# Designing a nanobody against a transglutaminase-like protein

The target is a transglutaminase-like domain-containing protein from Pseudarcicella hirudinis.

Target sequence: MKHYFQKPKASDLIEMPSFDKLRTFSRICGVIPKAASQAEKLSEQFKGKPLRTTLFSVYKFCRENINYREDAQGIEQIRLPSQTWYDRKRGVDCEDFAIFCSAILINLKIPHRVCMVDYGNGWQHVLILIPSKNCNYILDPVNPGFNKLKAYKRIKYQSF

Starting nanobody, numbered sequentially along its chain: QVQLVESGGGLVQAGGSLTLSCVASGRTSSLTAMGWFRQAPGKEREFVAAINLLDDTTNYADSVKGRFTISRDDAKNTVYLQMNSLKPEETAVYYCAASDIYYKTFIARNFDYWGQGTQVTVSS

Computed backbone of the complex, before any changes:
């Protein structure tokens, strides 16, 4: 019933030193096209709804099925969706959620922006912004509230 | 690399209006911020206006609020500065600036790329 992904391959987990966050962000964005190919089956369940409802459904799916856990200090772990699903009970970090959600949004043909945010103590968080005519939406399953963006010192993004 | 080319400068009478344009080319997909600075003779380059390319949030120097408007045309990779009710003290070279990172602090060192500038002269 919940067989959305094949067993993860070794290449579905990438480990990097955590001292260069901008390089980490480039790598996160670089794996998203491959991540999208893994999420096709899962994405089918989100089709056919208005944008806000779709984004809330993806948010809720992540909150209900995938636990949050910070990476070990000094090492960034970057997971493609199959690896995130395999590790979902142990927990994954914010970049893993962002890759997972971006992969779904690509399959739904929803334009979006993957953002890296510095709240004041360095580059700390990755989330997704979805532009819309009337407002922008935030998709960030790590946040206990839907559609929230905390005040930030600086931000960088890449479009998908 | 990103290249910025300003246009639209010139001579205008006090109280008049002028629109500056800045066309970005090169690796523009990395840009998160664009804006305008100006430099009068013998003075430091000062902030005028900026736009956050992520969400279109705009910010202005206090001296131009209500008179200047920054906007963009994403399809043309172009940013505009509409300047209304111009004053003689606004005579300066106006520079387009851009950055890969958006900072909430609008100082020149936070911008990575710069145009050659366009002269605006406001006569009394």
């Amino acid at each position: 019933m919940k067989h959305y992904f094949q067993k993860p391959k070794a290449s579905d987990l990438i480990e990097m030193p955590s001292f260069d966050k901008l390089r980490t962000f480039s790598r996160i964005c670089g794996v998203i096209p491959k991540a999208a190919s893994q999420a096709e089956k899962l994405s089918e369940q989100f089709k056919g709804k208005p944008l806000r409802t779709t984004l809330f459904s993806v948010y809720k799916f992540c909150r209900e099925n995938i636990n949050y856990r910070e990476d070990a200090q000094g090492i960034e772990q970057i997971r493609l969706p199959s690896q995130t699903w395999y590790d979902r009970k142990r927990g994954v970090d914010c970049e893993d959620f962002a890759i997972f959600c971006s992969a779904i949004l690509i399959n739904l043909k929803i334009p979006h922006r993957v953002c890296m945010v510095d709240y004041g103590n360095g580059w700390q968080h990755v989330l997704i912004l979805i532009p819309s005519k009337n407002c922008n939406y935030i998709l960030d399953p790590v946040n206990p509230g839907f559609n929230k963006l905390k005040a930030y010192k600086r931000i960088k993004y890449q479009s998908f | 690399q990103v290249q910025l080319v300003e246009s639209g400068g010139g001579l205008v009478q006090a109280g008049g209006s002028l629109t500056l344009s800045c066309v970005a080319s090169g690796r523009t997909s990395s840009l998160t911020a664009m804006g305008w600075f100006r430099q009068a003779p013998g003075k430091e380059r000062e902030f005028v206006a900026a736009i956050n390319l992520l969400d279109d949030t705009t910010n202005y120097a206090d001296s131009v609020k209500g008179r200047f408007t920054i906007s963009r045309d994403d399809a043309k990779n172009t940013v505009y500065l509409q300047m209304n009710s111009l004053k003689p003290e606004e005579t300066a070279v106006y520079y387009c600036a851009a950055s890969d990172i958006y900072y909430k602090t609008f100082i020149a060192r936070n911008f990575d790329y710069w145009g050659q500038g366009t002269q605006v002269t406001v006569s009394s």

All structures here are computed rather than measured, so every effect on binding is a prediction.

## The loops along the target's C-terminal strand

What does Ser30→Asn + Thr32→Ile + Tyr103→Asp do to the nanobody? In CDR1, Ser30 grazes the target's Lys156, and Thr32 rests against its Ile155 and Tyr157. In CDR3, Tyr103 lies against target Arg154.

Predicted affinity increases, and this design becomes the reference, the running best on which later trials build. Asn30 hydrogen-bonds to the backbone of target Ser159, and Ile32 offers a more hydrophobic side chain to the same two partners. Asp103 stays against target Arg154 and adds a salt bridge to Lys153 next door. Elsewhere, binder Leu31 gains a backbone hydrogen bond to target Tyr157, and binder Leu54 moves its own from target Arg113 to Asn136. Each mutation makes chemical sense, but their contributions cannot be separated.

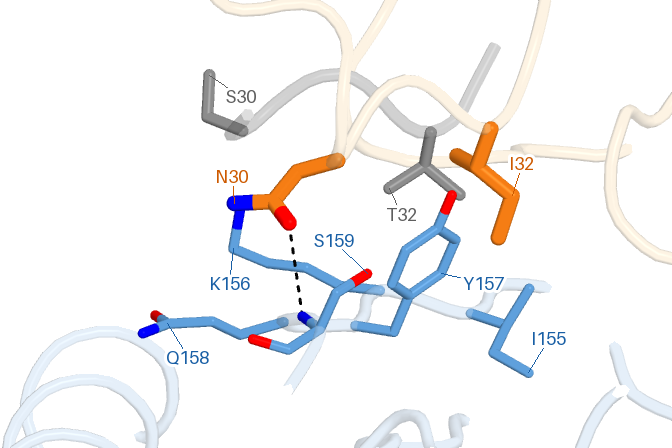
Thr32→Ile and Ser30→Asn, with old side chains in gray, new ones in orange, and target residues Ile155 through Ser159 in blue. These views use one predicted model apiece and draw its polar contacts as dashes; the text goes by what most predictions agree on, which may be fewer bonds.

How does Asn30→Ser + Ile32→Glu + Asp100→Glu fare? Asn30 holds the target's Ser159 backbone, Ile32 covers its Ile155 and Tyr157, and Asp100 only skims its strand from Ile155 to Tyr157.

Computed binding goes down sharply, and the nanobody can no longer be placed reliably on the target. A plausible cause is Glu32, since burying a charge against hydrophobic side chains is costly, though the other mutations may contribute.

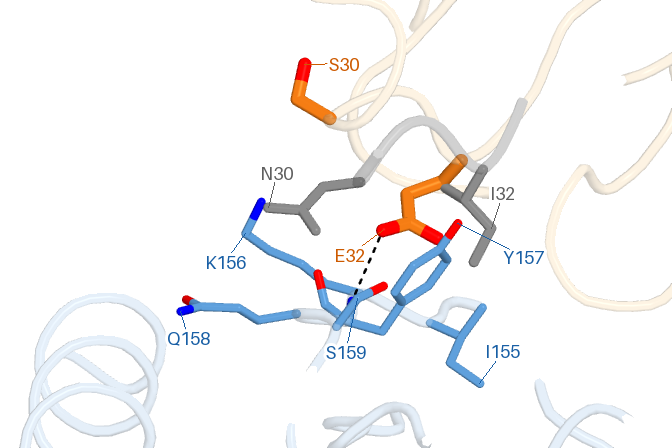
Ile32→Glu and Asn30→Ser beside target Ile155, Tyr157 and Ser159.

What about Asn52→Thr + Ile101→Leu + Tyr102→Asn? Asn52 hydrogen-bonds to target Tyr152, and Ile101 nestles against target Trp123 and Lys156. Tyr102 leans on the target's Tyr152 and Ile155, pairing backbone to backbone with the latter.

The combination is expected to hurt greatly, and it leaves no trustworthy arrangement to inspect. Losing the aromatic ring while reshaping two other contacts may remove too much of the fit.

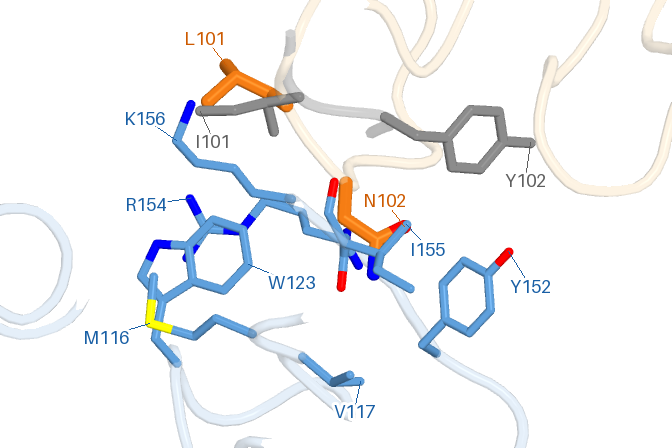
Tyr102→Asn and Ile101→Leu, laid onto the reference pose, near target Trp123, Tyr152 and Ile155.

What happens with Asn30→His alone, which replaces the amide that bonds to the target's Ser159 backbone?

It is predicted to destabilize the complex severely. His30 loses the hydrogen bond and merely brushes target Tyr157. Farther away, binder Asp103 loses its salt bridge to target Lys153, while binder Asp100 gains one to target Lys156. Histidine can form hydrogen bonds too, so the likely problem is the size and geometry of its ring.

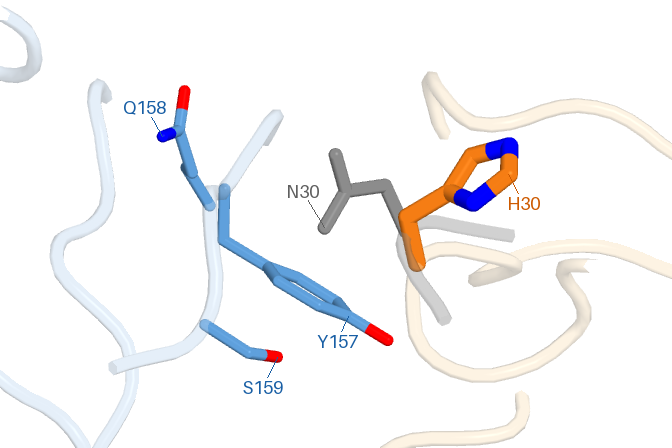
Asn30→His with target Tyr157, Gln158 and Ser159.

## Around target Tyr152 and Lys153

What comes of Asp55→Trp, at a CDR2 position that has only glancing contact with target Tyr152?

Predicted affinity decreases steeply, with no dependable binding mode. The old contacts do not explain this. The indole may be too bulky, or the aspartate may support the loop's shape or complement the target's positive charge.

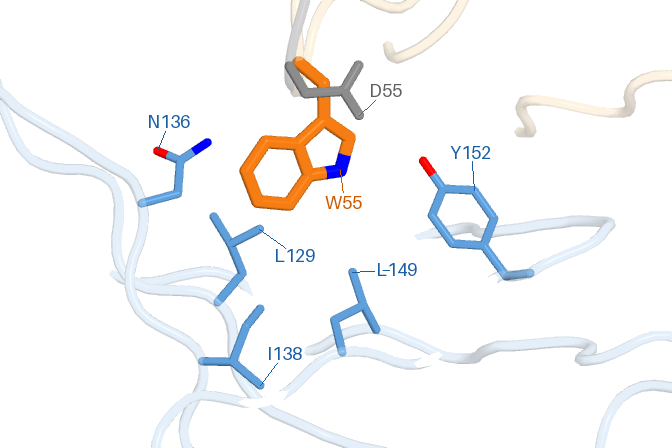
Asp55→Trp among target Leu129, Asn136, Ile138, Leu149 and Tyr152.

How does the complex respond to Lys104→Thr? This CDR3 lysine hydrogen-bonds to the backbone of target Tyr152, and it both lies against target Lys153 and pairs with its backbone.

Computed binding goes up, and Thr104 joins the reference. Both contacts with Lys153 survive, although the bond to Tyr152 is lost and binder Tyr102 no longer rests on target Ile155. Removing a positive charge beside a target lysine probably helps, and the branched threonine may also favor the extended backbone needed for strand pairing.

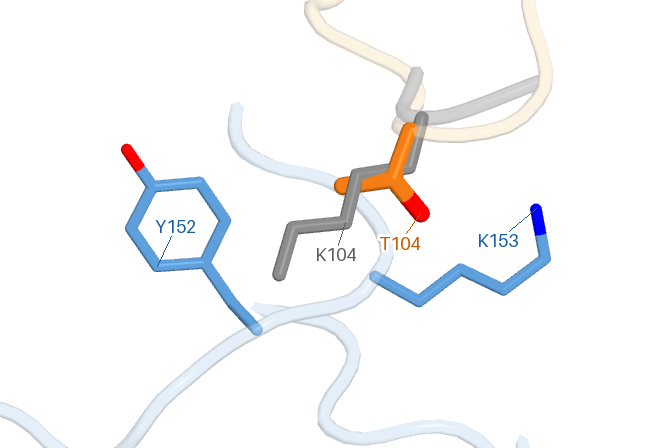
Lys104→Thr next to target Tyr152 and Lys153.

Where does Asn30→Ser + Asn52→His + Thr104→Arg lead? In this reference, Asn30 sits loosely by target Tyr157 through Ser159, Asn52 bonds to target Tyr152, and Thr104 pairs with target Lys153.

The trio is predicted to destabilize the complex greatly, and the nanobody's position becomes uncertain. Arginine restores a positive charge near Lys153, which fits the idea of repulsion, but either asparagine could also be missed.

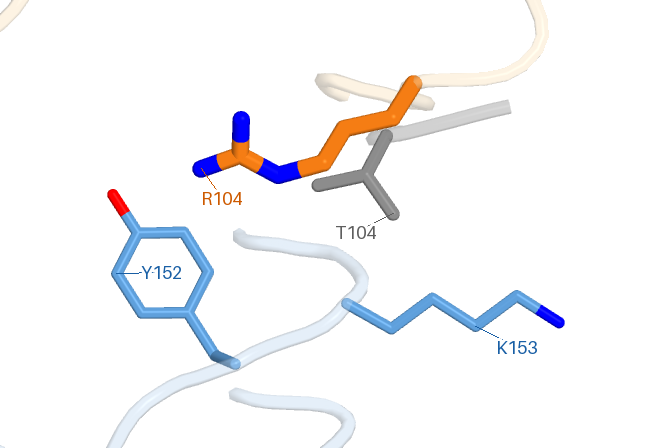
Thr104→Arg next to target Tyr152 and Lys153.

## Target Lys156 and the hydrophobic patch beside it

What does one extra methylene do in Asp100→Glu? At this point, Asp100 makes only faint contact with target Ile155 and Lys156.

The mutation is expected to hurt, so the reference keeps aspartate. Glu100 does reach Lys156 and forms a salt bridge. Perhaps restraining the longer side chain costs more than that pairing returns, a reminder that a new contact need not improve a design.

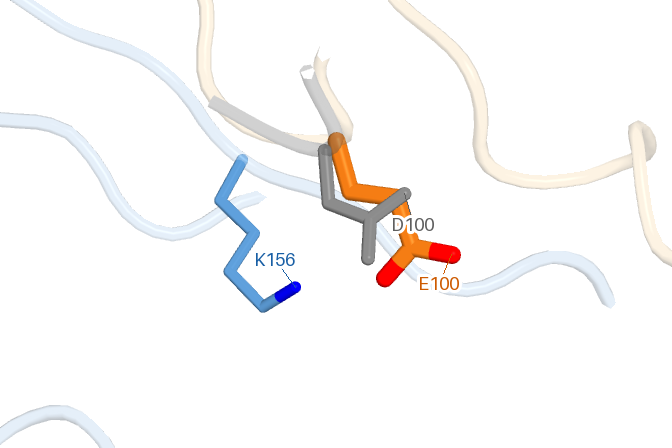
Asp100→Glu with target Lys156.

What follows from Ser29→Glu + Leu53→Arg + Leu54→Ile? Ser29 hovers near target Tyr157 and Ser159, and Leu53 has no consistent partner. Leu54 lies against the target's Arg113, Leu129 and Tyr157, with a backbone hydrogen bond to its Asn136.

Predicted affinity increases, and all three mutations enter the reference. Ile54 keeps the Asn136 bond and now sits on target Ile155 and Tyr157, the patch also covered by binder Ile32, which gains contact with target Lys156. Glu29 remains peripheral, and Arg53 lands near the like charge of target Arg113, ordinarily a drawback. A better fit over the patch may account for the gain, but the contacts do not settle it.

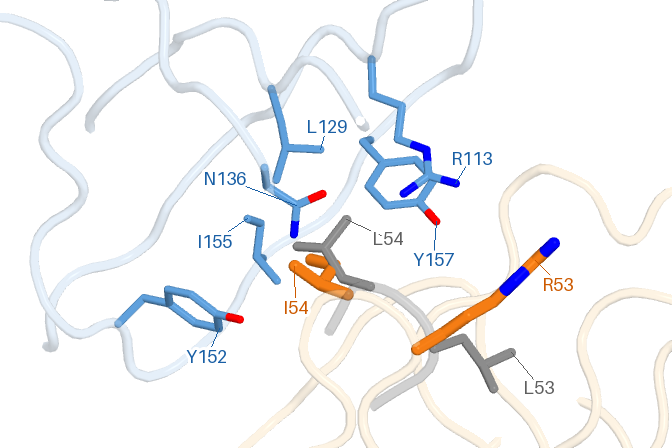
Leu54→Ile and Leu53→Arg near target Arg113, Asn136, Ile155 and Tyr157.

And Asn52→Leu + Ile54→Leu + Thr104→Asn? Asn52 bonds to target Tyr152, Ile54 covers the hydrophobic patch, and Thr104 pairs with target Lys153.

Computed binding goes down by a wide margin. Leu52 cannot make the side-chain hydrogen bond, and Leu54 trades target Ile155 for Leu129. Asn104 keeps threonine's contacts, but binder Thr105 loses a hydrogen bond to target Lys153, and binder Ile32 slips off target Lys156. The lost polar contacts are reasonable suspects, especially since earlier references accommodate Leu54.

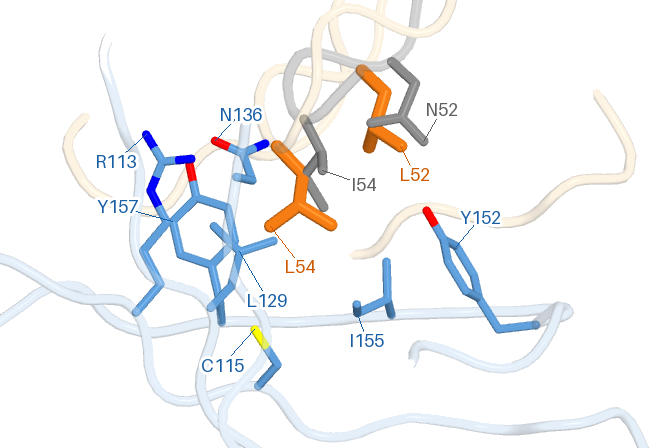
Ile54→Leu and Asn52→Leu near target Leu129, Tyr152, Ile155 and Tyr157.

What should we expect of Ile32→Val + Asn52→Ser + Ile54→Arg? Both isoleucines press against the target's Ile155 and Tyr157, while Asn52 bonds to its Tyr152.

Predicted affinity decreases greatly, and no convincing complex emerges. Valine offers less hydrophobic surface, serine may fall short of Tyr152, and arginine brings charge to a nonpolar patch near target Arg113. Any of these could contribute.

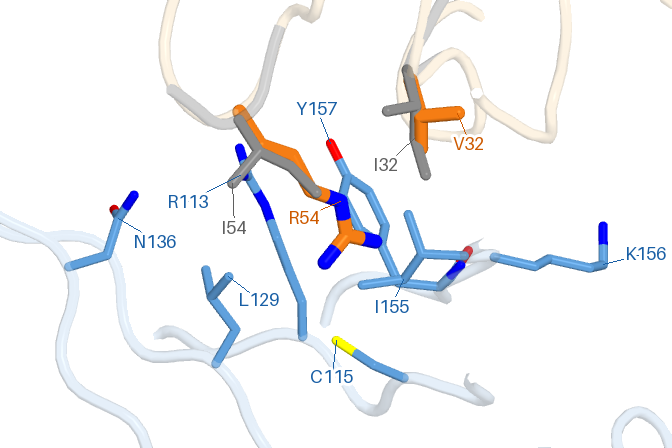
Ile54→Arg and Ile32→Val, laid onto the reference pose, with target Arg113, Ile155 and Tyr157.

How does Asp100→Glu behave in the present reference, where Asp100 already forms a salt bridge with target Lys156?

Computed binding again goes down. Glu100 makes the same salt bridge, so its extra length probably adds flexibility without benefit. The shorter acid is thus preferred in two different backgrounds.

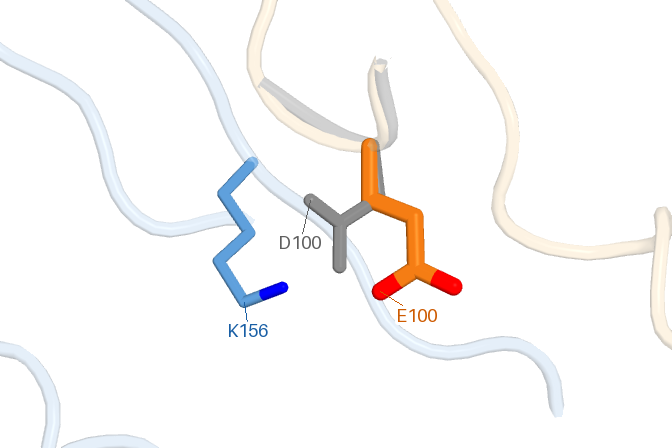
Asp100→Glu beside target Lys156.

## The CDR3 strand pairing and its neighboring loops

What is the effect of Asp100→Asn + Ile101→Phe + Thr104→Pro? Asp100 bridges to target Lys156, Ile101 fits against target Trp123, Arg154 and Lys156, and Thr104 shares a backbone hydrogen bond with target Lys153.

This set is expected to hurt badly, and the resulting contacts are too uncertain to read. Chemistry suggests several causes: asparagine lacks the charge for a salt bridge, phenylalanine may crowd its site, and proline has no backbone NH to offer a neighboring strand.

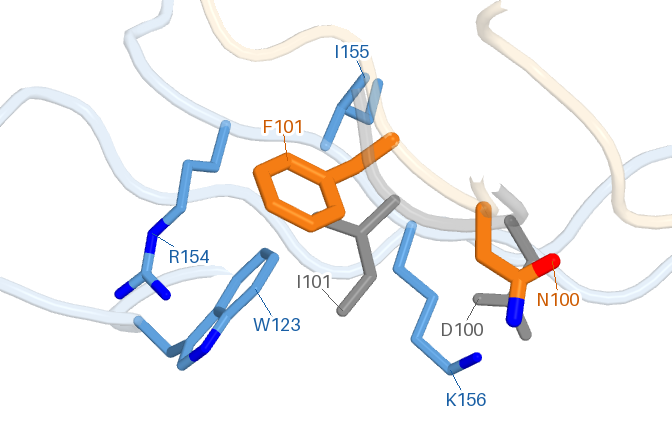
Ile101→Phe and Asp100→Asn, laid onto the reference pose, with target Trp123, Arg154 and Lys156.

What does Asn30→Tyr + Leu31→Phe + Tyr102→Arg bring? Asn30 now bonds to both the backbone and side chain of target Ser159, and Leu31 just reaches target Tyr157. Tyr102 rests on the target's Tyr152 and pairs with its Ile155 backbone.

A large decrease in predicted affinity follows, without a credible placement. Tyr30 may share the difficulty of histidine's ring at that position, while Arg102 swaps an aromatic contact for positive charge along an already basic strand.

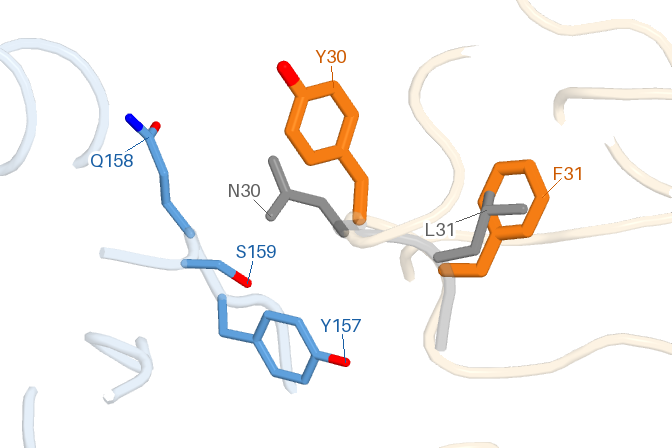
Asn30→Tyr and Leu31→Phe, laid onto the reference pose, by target Tyr157, Gln158 and Ser159.

How about Glu29→Val + Arg53→Leu + Thr104→Tyr? Glu29 lies at the fringe by target Tyr157 and Ser159, Arg53 is near target Arg113, and Thr104 sits against target Lys153.

Together they are predicted to destabilize the complex strongly, leaving its geometry unresolved. Any relief from separating the two arginines appears to be outweighed, perhaps by the bulk of Tyr104 or the loss of Glu29's negative charge.

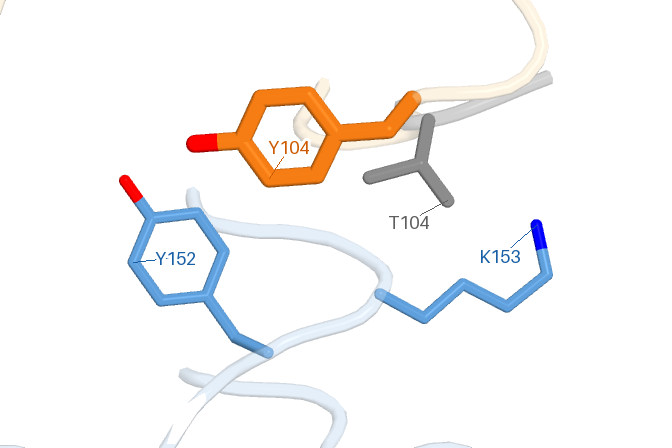
Thr104→Tyr, laid onto the reference pose, with target Tyr152 and Lys153.

What results from Ile32→Phe + Ile54→Leu + Thr104→Leu? The isoleucines share the target's Ile155 and Tyr157, and Thr104 pairs with its Lys153.

Computed binding goes down steeply, and the nanobody finds no well-defined position. All three original side chains branch close to the backbone and none of the replacements does, so shape may matter as well as hydrophobicity, though no single mutation can be blamed.

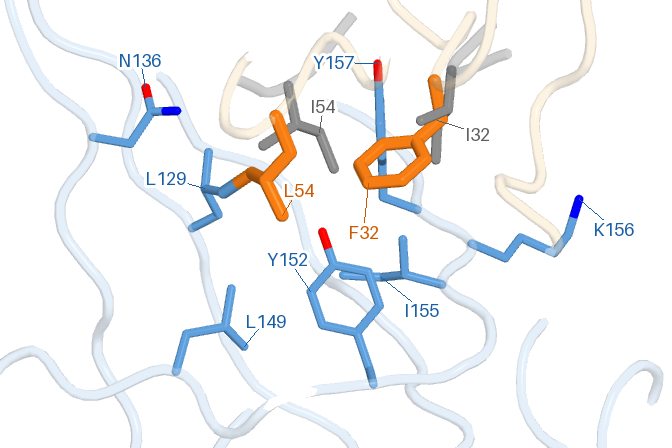
Ile54→Leu and Ile32→Phe near target Leu129, Ile155, Lys156 and Tyr157.

## The interface as a whole

The best design carries Ser29→Glu + Ser30→Asn + Thr32→Ile + Leu53→Arg + Leu54→Ile + Tyr103→Asp + Lys104→Thr. Its predicted binding is far better than the starting nanobody's, and its interface is modeled with confidence.

Final sequence: QVQLVESGGGLVQAGGSLTLSCVASGRTENLIAMGWFRQAPGKEREFVAAINRIDDTTNYADSVKGRFTISRDDAKNTVYLQMNSLKPEETAVYYCAASDIYDTTFIARNFDYWGQGTQVTVSS

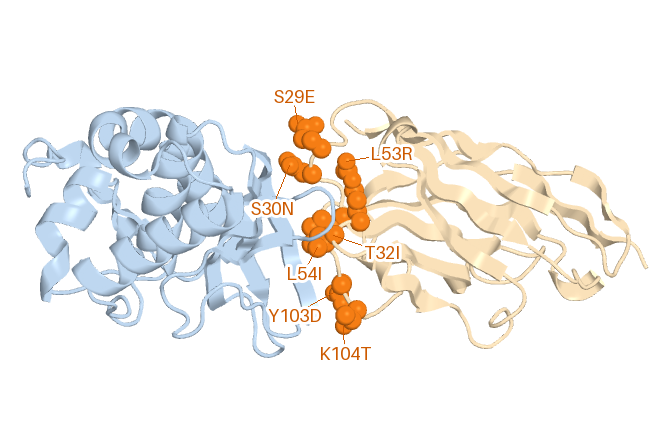
The whole final complex, with the target in pale blue, the binder in pale orange, and side chains that differ from the start as orange spheres.

The predictions favor a binder whose CDR3 runs along the target's basic strand, with the backbones of Tyr102 and Thr104 pairing with target Ile155 and Lys153. Short acids meet the strand's charges, Asp100 at target Lys156 and Asp103 at target Lys153, while the aliphatic Ile101 rests against target Trp123. The branched Ile32 and Ile54 cover target Ile155 and Tyr157. Small amides supply hydrogen bonds, from Asn30 to target Ser159 and from Asn52 to target Tyr152, which also meets the ring of binder Tyr102.

Single mutations give the firmest advice: the predictions prefer asparagine to histidine at binder position 30, aspartate to tryptophan at 55, aspartate to glutamate at 100, and threonine to lysine at 104. More tentatively, the combined trials argue against charge on the hydrophobic patch, added positive charge along the basic strand, replacing Asn52, and bulky rings where compact side chains already fit.